A glutamate juts from a helix of the target, with charged and polar neighbours on one side and leucines and phenylalanines on the other. This site belongs to a trigger factor C-terminal domain-containing protein from the Parcubacteria group, and the binder is a nanobody. All structures here are computed, and every effect on binding is a judgement drawn from a predicted interface rather than a measurement.

Target sequence: MEDVIATYVAELLTKAGIDALPEEFKKDYLQKLRAEVEQRLGIMALGELDEDGLKKFEQIMRENETPDQKMLLEFFNKEIPDFEAKVKKTLAQFSEEFLSSAAKLMDLKKAE

Starting nanobody: EVQLVESGGGLVQAGGSLRLSCVASGILVVVSTLAWYRQPPGNERDWVATIGFLRIEYADSVKGRFTVSRDNAKNTLYLQMNSLEPEDTATYYCWDYNNDIWGQGTLVTVSS

Here is the predicted structure of the unmutated complex.
């Protein structure tokens, strides 16, 4: 796995039943969901770092013009207690919100 | 309220360099998925580059010449444009992928 977030989002689209849409719409929607998931993970990760961790993060960002996903995830796993569990919790919350929204759209279509 | 303000455009000769800025408010640039687009005169907007929390992507036409970066302290997205060509002439926009908000644009004119 090179990109856990892309895999997660693709599986979520399948679970919501959205994969029947035309390929171009699926591509665009997958990118939008990926951006949302990445933002939530980023906010969680930065919020969990202490002052020393934030200094190290800023140094990594200054030294790397093109961030390496593996490097950043290894850094967060090292510096944030229980990082894997916090990632799972964040993704579970996003899944619940997303699937609830998808279910509401299905109800609107049934009402026609 | 999310706002994006581009600046740094101007007239430059072919082969020259220019650095564009996109100052953001209402979001944290470091965790956001942001993009640069450009609109040549009389044409549709073309994607240039995207930077997310964990990824950076470039259009083939600008790879090696353009570099996207962020300054967390200034909450600012940058586009460094080198080896400019006349076909790079366009109004350049930054775009907040997460909120679907566009800046007002900054004009770049590359003369031969």

Numbering is sequential along each chain, not an antibody scheme. Each variant is made from the parent, the best design so far. Mutations are always in the nanobody, whose binding loops are CDR1, CDR2 and CDR3.

## Variant 1

Problem: What does V31W/T33A in CDR1 do?

Solution: The modelled interface deteriorates sharply. The parent's Val31 rests on target Gly42, Ile43 and Leu46, and its Thr33 on target Ala35. The variant has no reliable placement. Tryptophan may be too bulky against this helix, but the mutations cannot be separated.

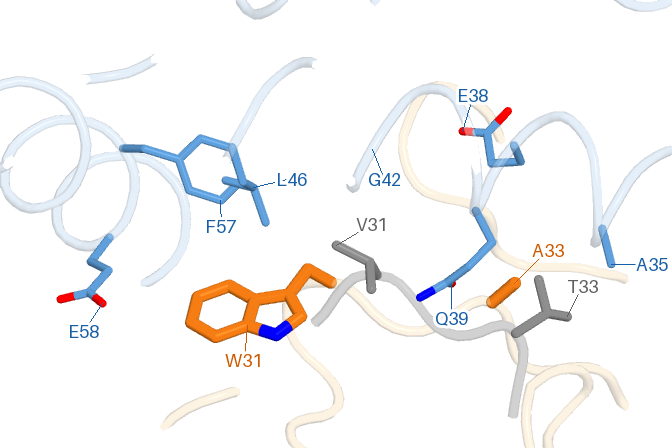
V31W/T33A near target Ala35, Gly42 and Leu46, with old side chains gray, new ones orange and target residues blue. Each close-up shows one of several predicted models, with close polar atoms joined by dashes; some don't hold up in repeat predictions, and the text doesn't count them.

## Variant 2

Problem: How does V31A/T33L/L54N fare?

Solution: It is predicted to bind far more weakly, and no credible complex emerges. Alanine shrinks the binder's contact at 31, leucine enlarges position 33, and polar asparagine replaces CDR2's Leu54, which touches target Gln69 and Leu72. Any of these could be responsible.

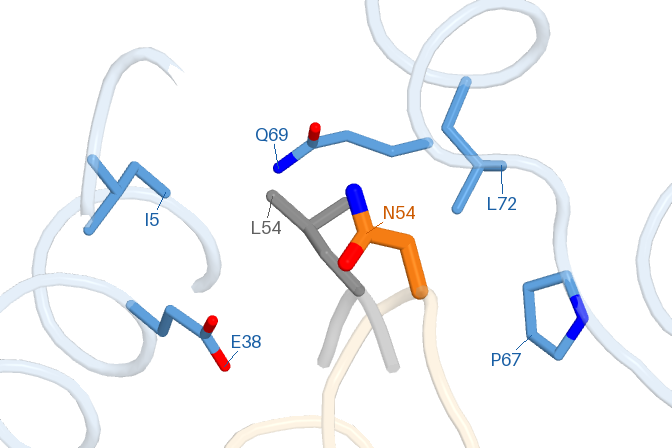
L54N overlaid on the parent's pose, near target Gln69 and Leu72.

## Variant 3

Problem: What follows from L54F/I56V in CDR2?

Solution: The modelled interface improves, and this variant becomes the parent. Phe54 keeps leucine's contacts, reaches target Ile5, Glu38, Leu41 and Leu73, and forms a backbone hydrogen bond with target Gln69. Val56 touches target Thr66 as isoleucine did. The ring plausibly fills a largely hydrophobic pocket better, though neither mutation is tested alone.

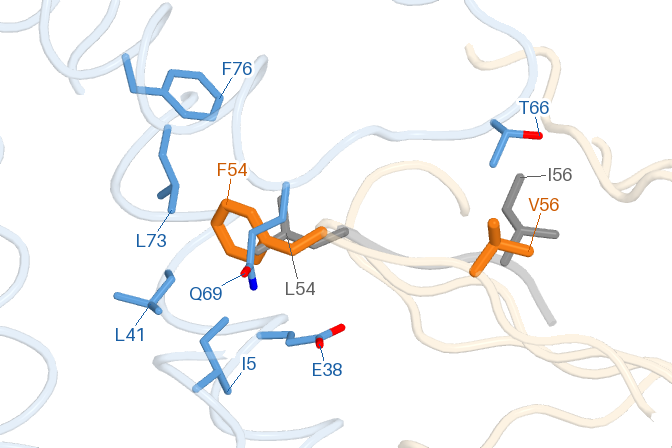
L54F/I56V with target Ile5, Leu41, Thr66, Gln69 and Leu73.

## Variant 4

Problem: What happens with T33S/F53L/N98D, spanning all three loops?

Solution: Predicted binding is much weaker. The parent's Phe53 lies against target Gly42, Leu46, Phe57 and Phe76. Leucine leaves the first two for Met61 and Leu72, and drops a backbone hydrogen bond to target Glu38. Asp98 loses asparagine's bond to the target's Ala35 backbone. Ser33 gains one there, apparently without compensating.

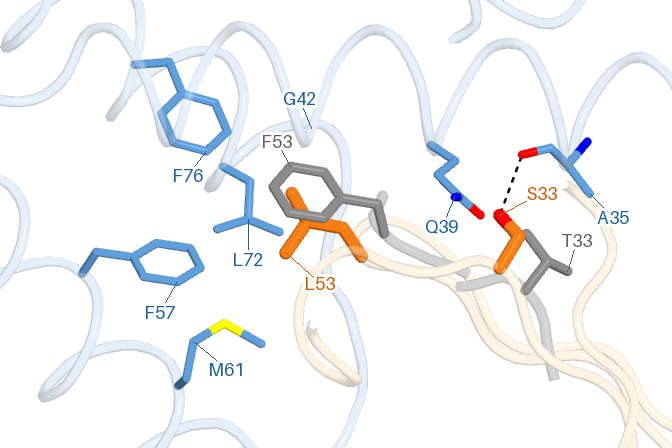
F53L and T33S with target Ala35, Gly42, Phe57 and Phe76.

## Variant 5

Problem: How does V30K/V31Y/G52K compare with the parent?

Solution: The modelled interface deteriorates severely, leaving no dependable pose. Lysine replaces Val30, which touches target Leu46 and Phe57, while large side chains replace Val31 and Gly52. Crowding and charge beside a hydrophobic surface are both possible causes.

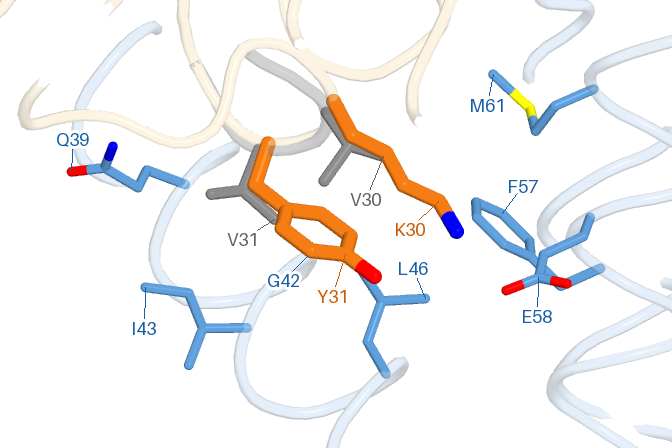
V30K/V31Y overlaid on the parent's pose, near target Gly42, Leu46 and Phe57.

## Variant 6

Problem: What is the effect of I51V/F53I in CDR2?

Solution: Much weaker binding is predicted. Val51 loses isoleucine's contact with target Pro67, and Ile53 retains only target Phe57 among the ring's partners. Both residues remain hydrophobic, which suggests that size and shape matter too.

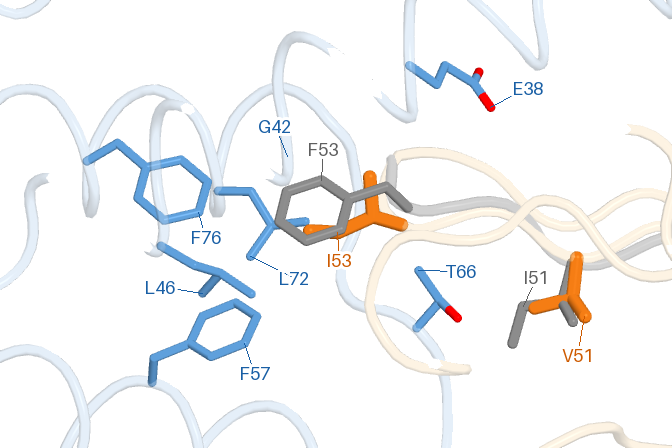
I51V/F53I with target Gly42, Leu46, Phe57 and Phe76.

## Variant 7

Problem: Where does L28I/F54L/D100G leave the design?

Solution: Predicted binding is about the same, so the parent stays. CDR1's position 28 makes no lasting contact either way. Leu54 holds target Gln69, Leu72 and Leu73 but loses the ring's wider reach, and Gly100 in CDR3 gives up a salt bridge to target Lys32. Either these losses cost little or the mutations offset one another.

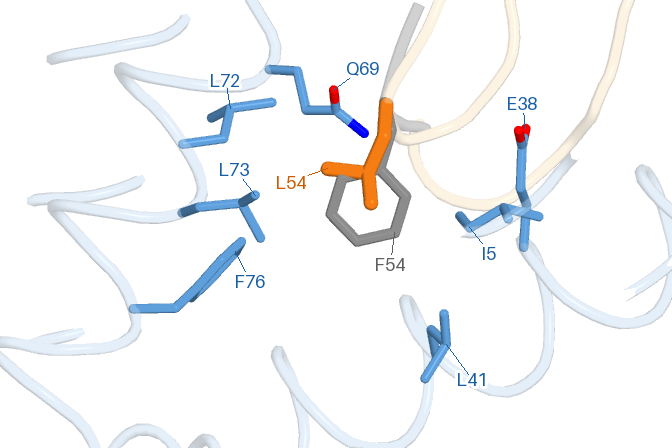
F54L with target Ile5, Leu41, Gln69, Leu72 and Leu73.

## Variant 8

Problem: What does F53Q/F54V do to CDR2?

Solution: The modelled interface deteriorates greatly, and the binder finds no convincing position. Polar glutamine and short valine probably cannot cover the hydrophobic surface that the two rings occupy.

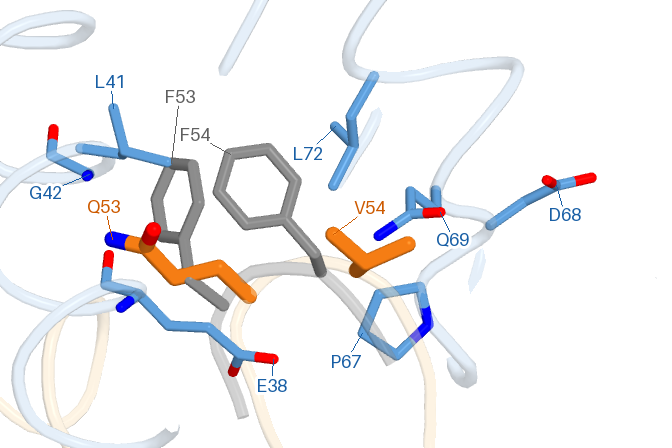
F53Q/F54V overlaid on the parent's pose, near target Leu41, Gly42 and Leu72.

## Variant 9

Problem: How does I51L/Y97K fare?

Solution: It is predicted to bind more weakly. Leu51 leaves target Pro67 and only brushes Thr66. In CDR3, Lys97 packs against target Ala35, which tyrosine merely grazed, but the binder's Asp100 loses its salt bridge and Phe53 its backbone bond. Positive charge near target Lys32 may also be unfavourable.

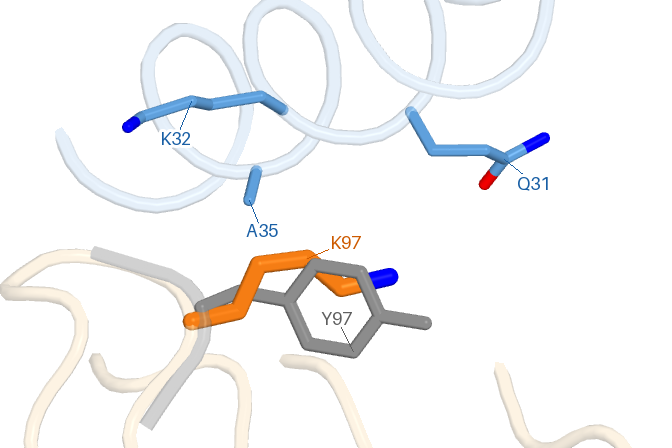
Y97K with target Gln31, Lys32 and Ala35.

## Variant 10

Problem: What comes of V30I/S32T/G52S?

Solution: The variant is predicted to bind more tightly and becomes the parent. Ser52 hydrogen-bonds to target Glu38, which glycine hardly reached, while the binder's Phe53 loses its backbone bond there. Ile30 keeps target Phe57 but not Leu46, and Thr32 skims target Gln39 as serine did. A small hydroxyl suits a carboxylate, making Ser52 a plausible but unisolated contributor.

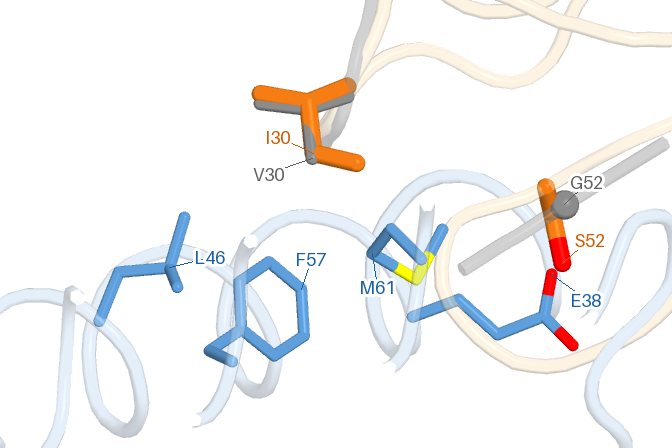
V30I and G52S with target Glu38, Leu46 and Phe57.

## Variant 11

Problem: What does F53H do on its own?

Solution: Predicted binding becomes far weaker, with no trustworthy pose. This single mutation shows that a ring is not enough. Histidine is smaller and more polar, and probably suits target Leu46, Phe57 and Phe76 poorly.

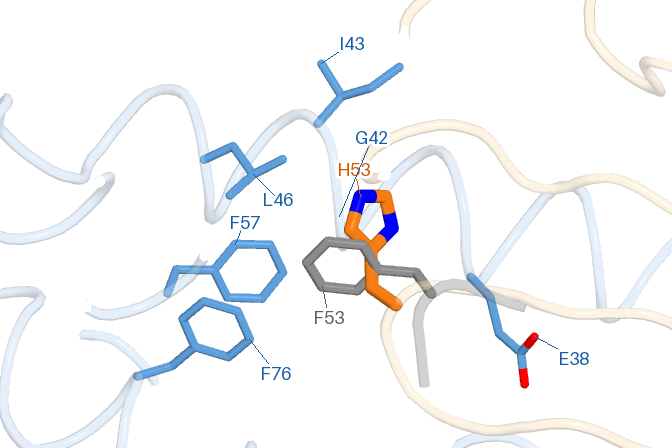
F53H with target Gly42, Leu46, Phe57 and Phe76.

## Variant 12

Problem: How does CDR1 respond to I30A/T33S?

Solution: The modelled interface deteriorates. Ala30 no longer reaches target Phe57. Ser33 hydrogen-bonds to target Ala35 and Gln39, but the binder's Asn98 loses its hold on both, and Val31 loses its backbone bond to Gln39. The new bonds seem to replace existing ones rather than add to them.

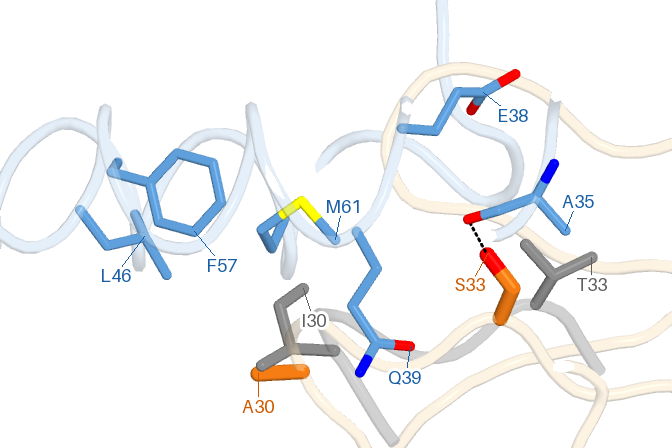
I30A/T33S with target Ala35, Gln39 and Phe57.

## Variant 13

Problem: What is the outcome of I30K/R55Q?

Solution: Binding is predicted to be much weaker. CDR2's Arg55 sits near the like charge of target Arg34 but forms a salt bridge with target Glu38. Glutamine hydrogen-bonds to Arg34 and forfeits the bridge. Lys30 trades target Phe57 for Leu46, and the binder's Asn98 disengages. The bridge may be worth the repulsion, although the lysine clouds that inference.

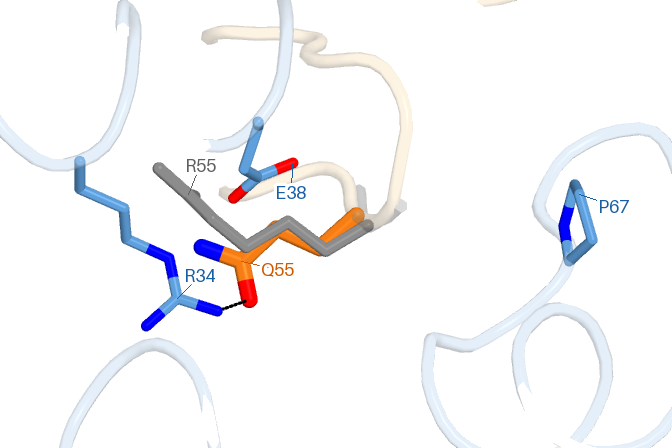
R55Q with target Arg34, Glu38 and Pro67.

## Variant 14

Problem: What does adding a hydroxyl through F54Y do?

Solution: The modelled interface deteriorates markedly. Tyr54 gains a hydrogen bond to target Glu38 but loses target Leu41, Leu72 and Leu73, along with the backbone bond to Gln69. The hydroxyl appears to draw the ring away from its hydrophobic partners.

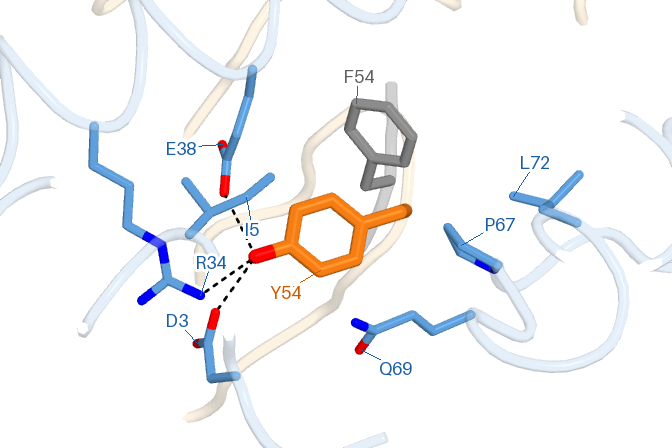
F54Y with target Ile5, Glu38, Gln69 and Leu72.

## Variant 15

Problem: How does D100S in CDR3 compare?

Solution: Tighter binding is predicted, and the mutation is carried forward. In this parent, Asp100 no longer makes a steady target contact. Ser100 only grazes target Lys32, while the binder's Asn98 gains packing against target Ala35. These small shifts do not clearly explain the gain.

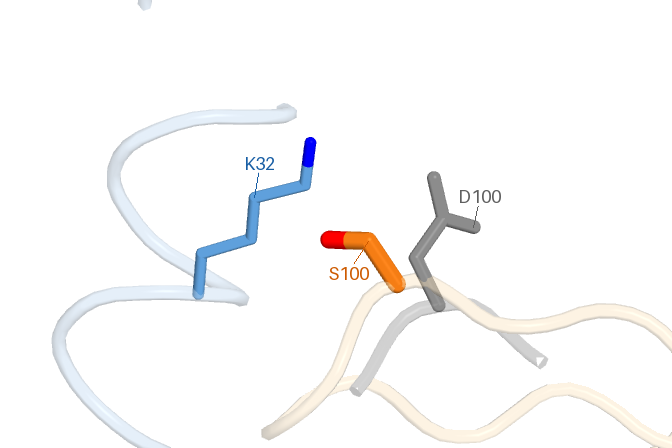
D100S with target Lys32.

## Variant 16

Problem: What results from T33N/F53Y/F54G?

Solution: The variant is predicted to bind far more weakly and has no reliable pose. Asparagine alters the binder's contact with target Ala35, tyrosine brings a hydroxyl to a hydrophobic patch, and glycine removes the side chain at 54. Their separate shares are unknown.

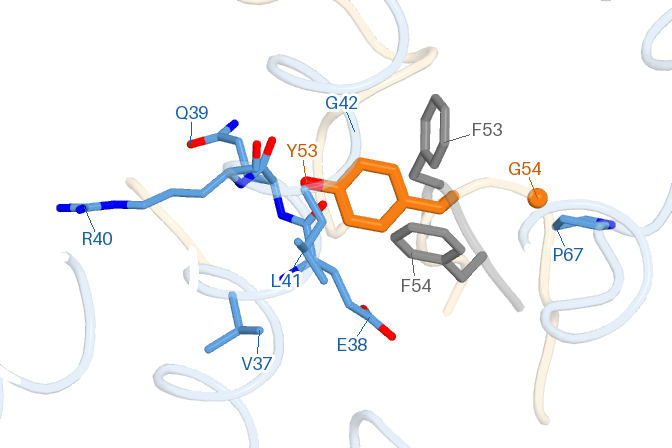
F53Y/F54G overlaid on the parent's pose, near target Glu38, Leu41 and Gly42.

## The resulting design

Variant 15 is the best overall, carrying V30I/S32T/G52S/L54F/I56V/D100S. Its interface is modelled with confidence, and it is predicted to bind far more tightly than the starting nanobody.

Final sequence: EVQLVESGGGLVQAGGSLRLSCVASGILVIVTTLAWYRQPPGNERDWVATISFFRVEYADSVKGRFTVSRDNAKNTLYLQMNSLEPEDTATYYCWDYNNSIWGQGTLVTVSS

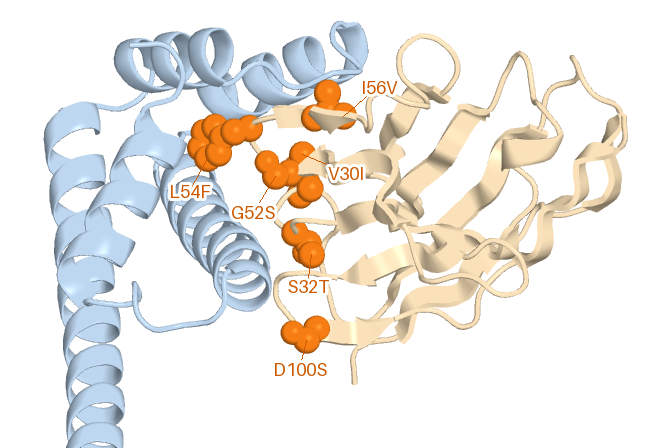
The whole final complex, with the target pale blue, the binder pale orange and side chains that differ from the start as orange spheres.

The predictions favour a hydrophobic core supplied by CDR2. Binder Phe53 covers target Gly42, Leu46, Phe57 and Phe76, and every variant replacing it fares much worse. Binder Phe54 sits among target Ile5, Leu41, Leu72 and Leu73, where leucine may be tolerated but tyrosine is disfavoured.

Around that core, the favoured designs meet target Glu38 with a small hydroxyl at Ser52 and a positive charge at Arg55. They keep compact Val31 and Thr33 against the target helix, Ile51 on target Pro67, and Asn98 bonded to the target's Ala35 backbone. These preferences are less certain because they come from combined mutations. At binder position 100, serine is preferred to aspartate.

The models argue against polar groups at binder positions 53 and 54, against giving up hydrophobic packing for a new hydrogen bond and, more tentatively, against bulky residues at 31 or lysine at 30.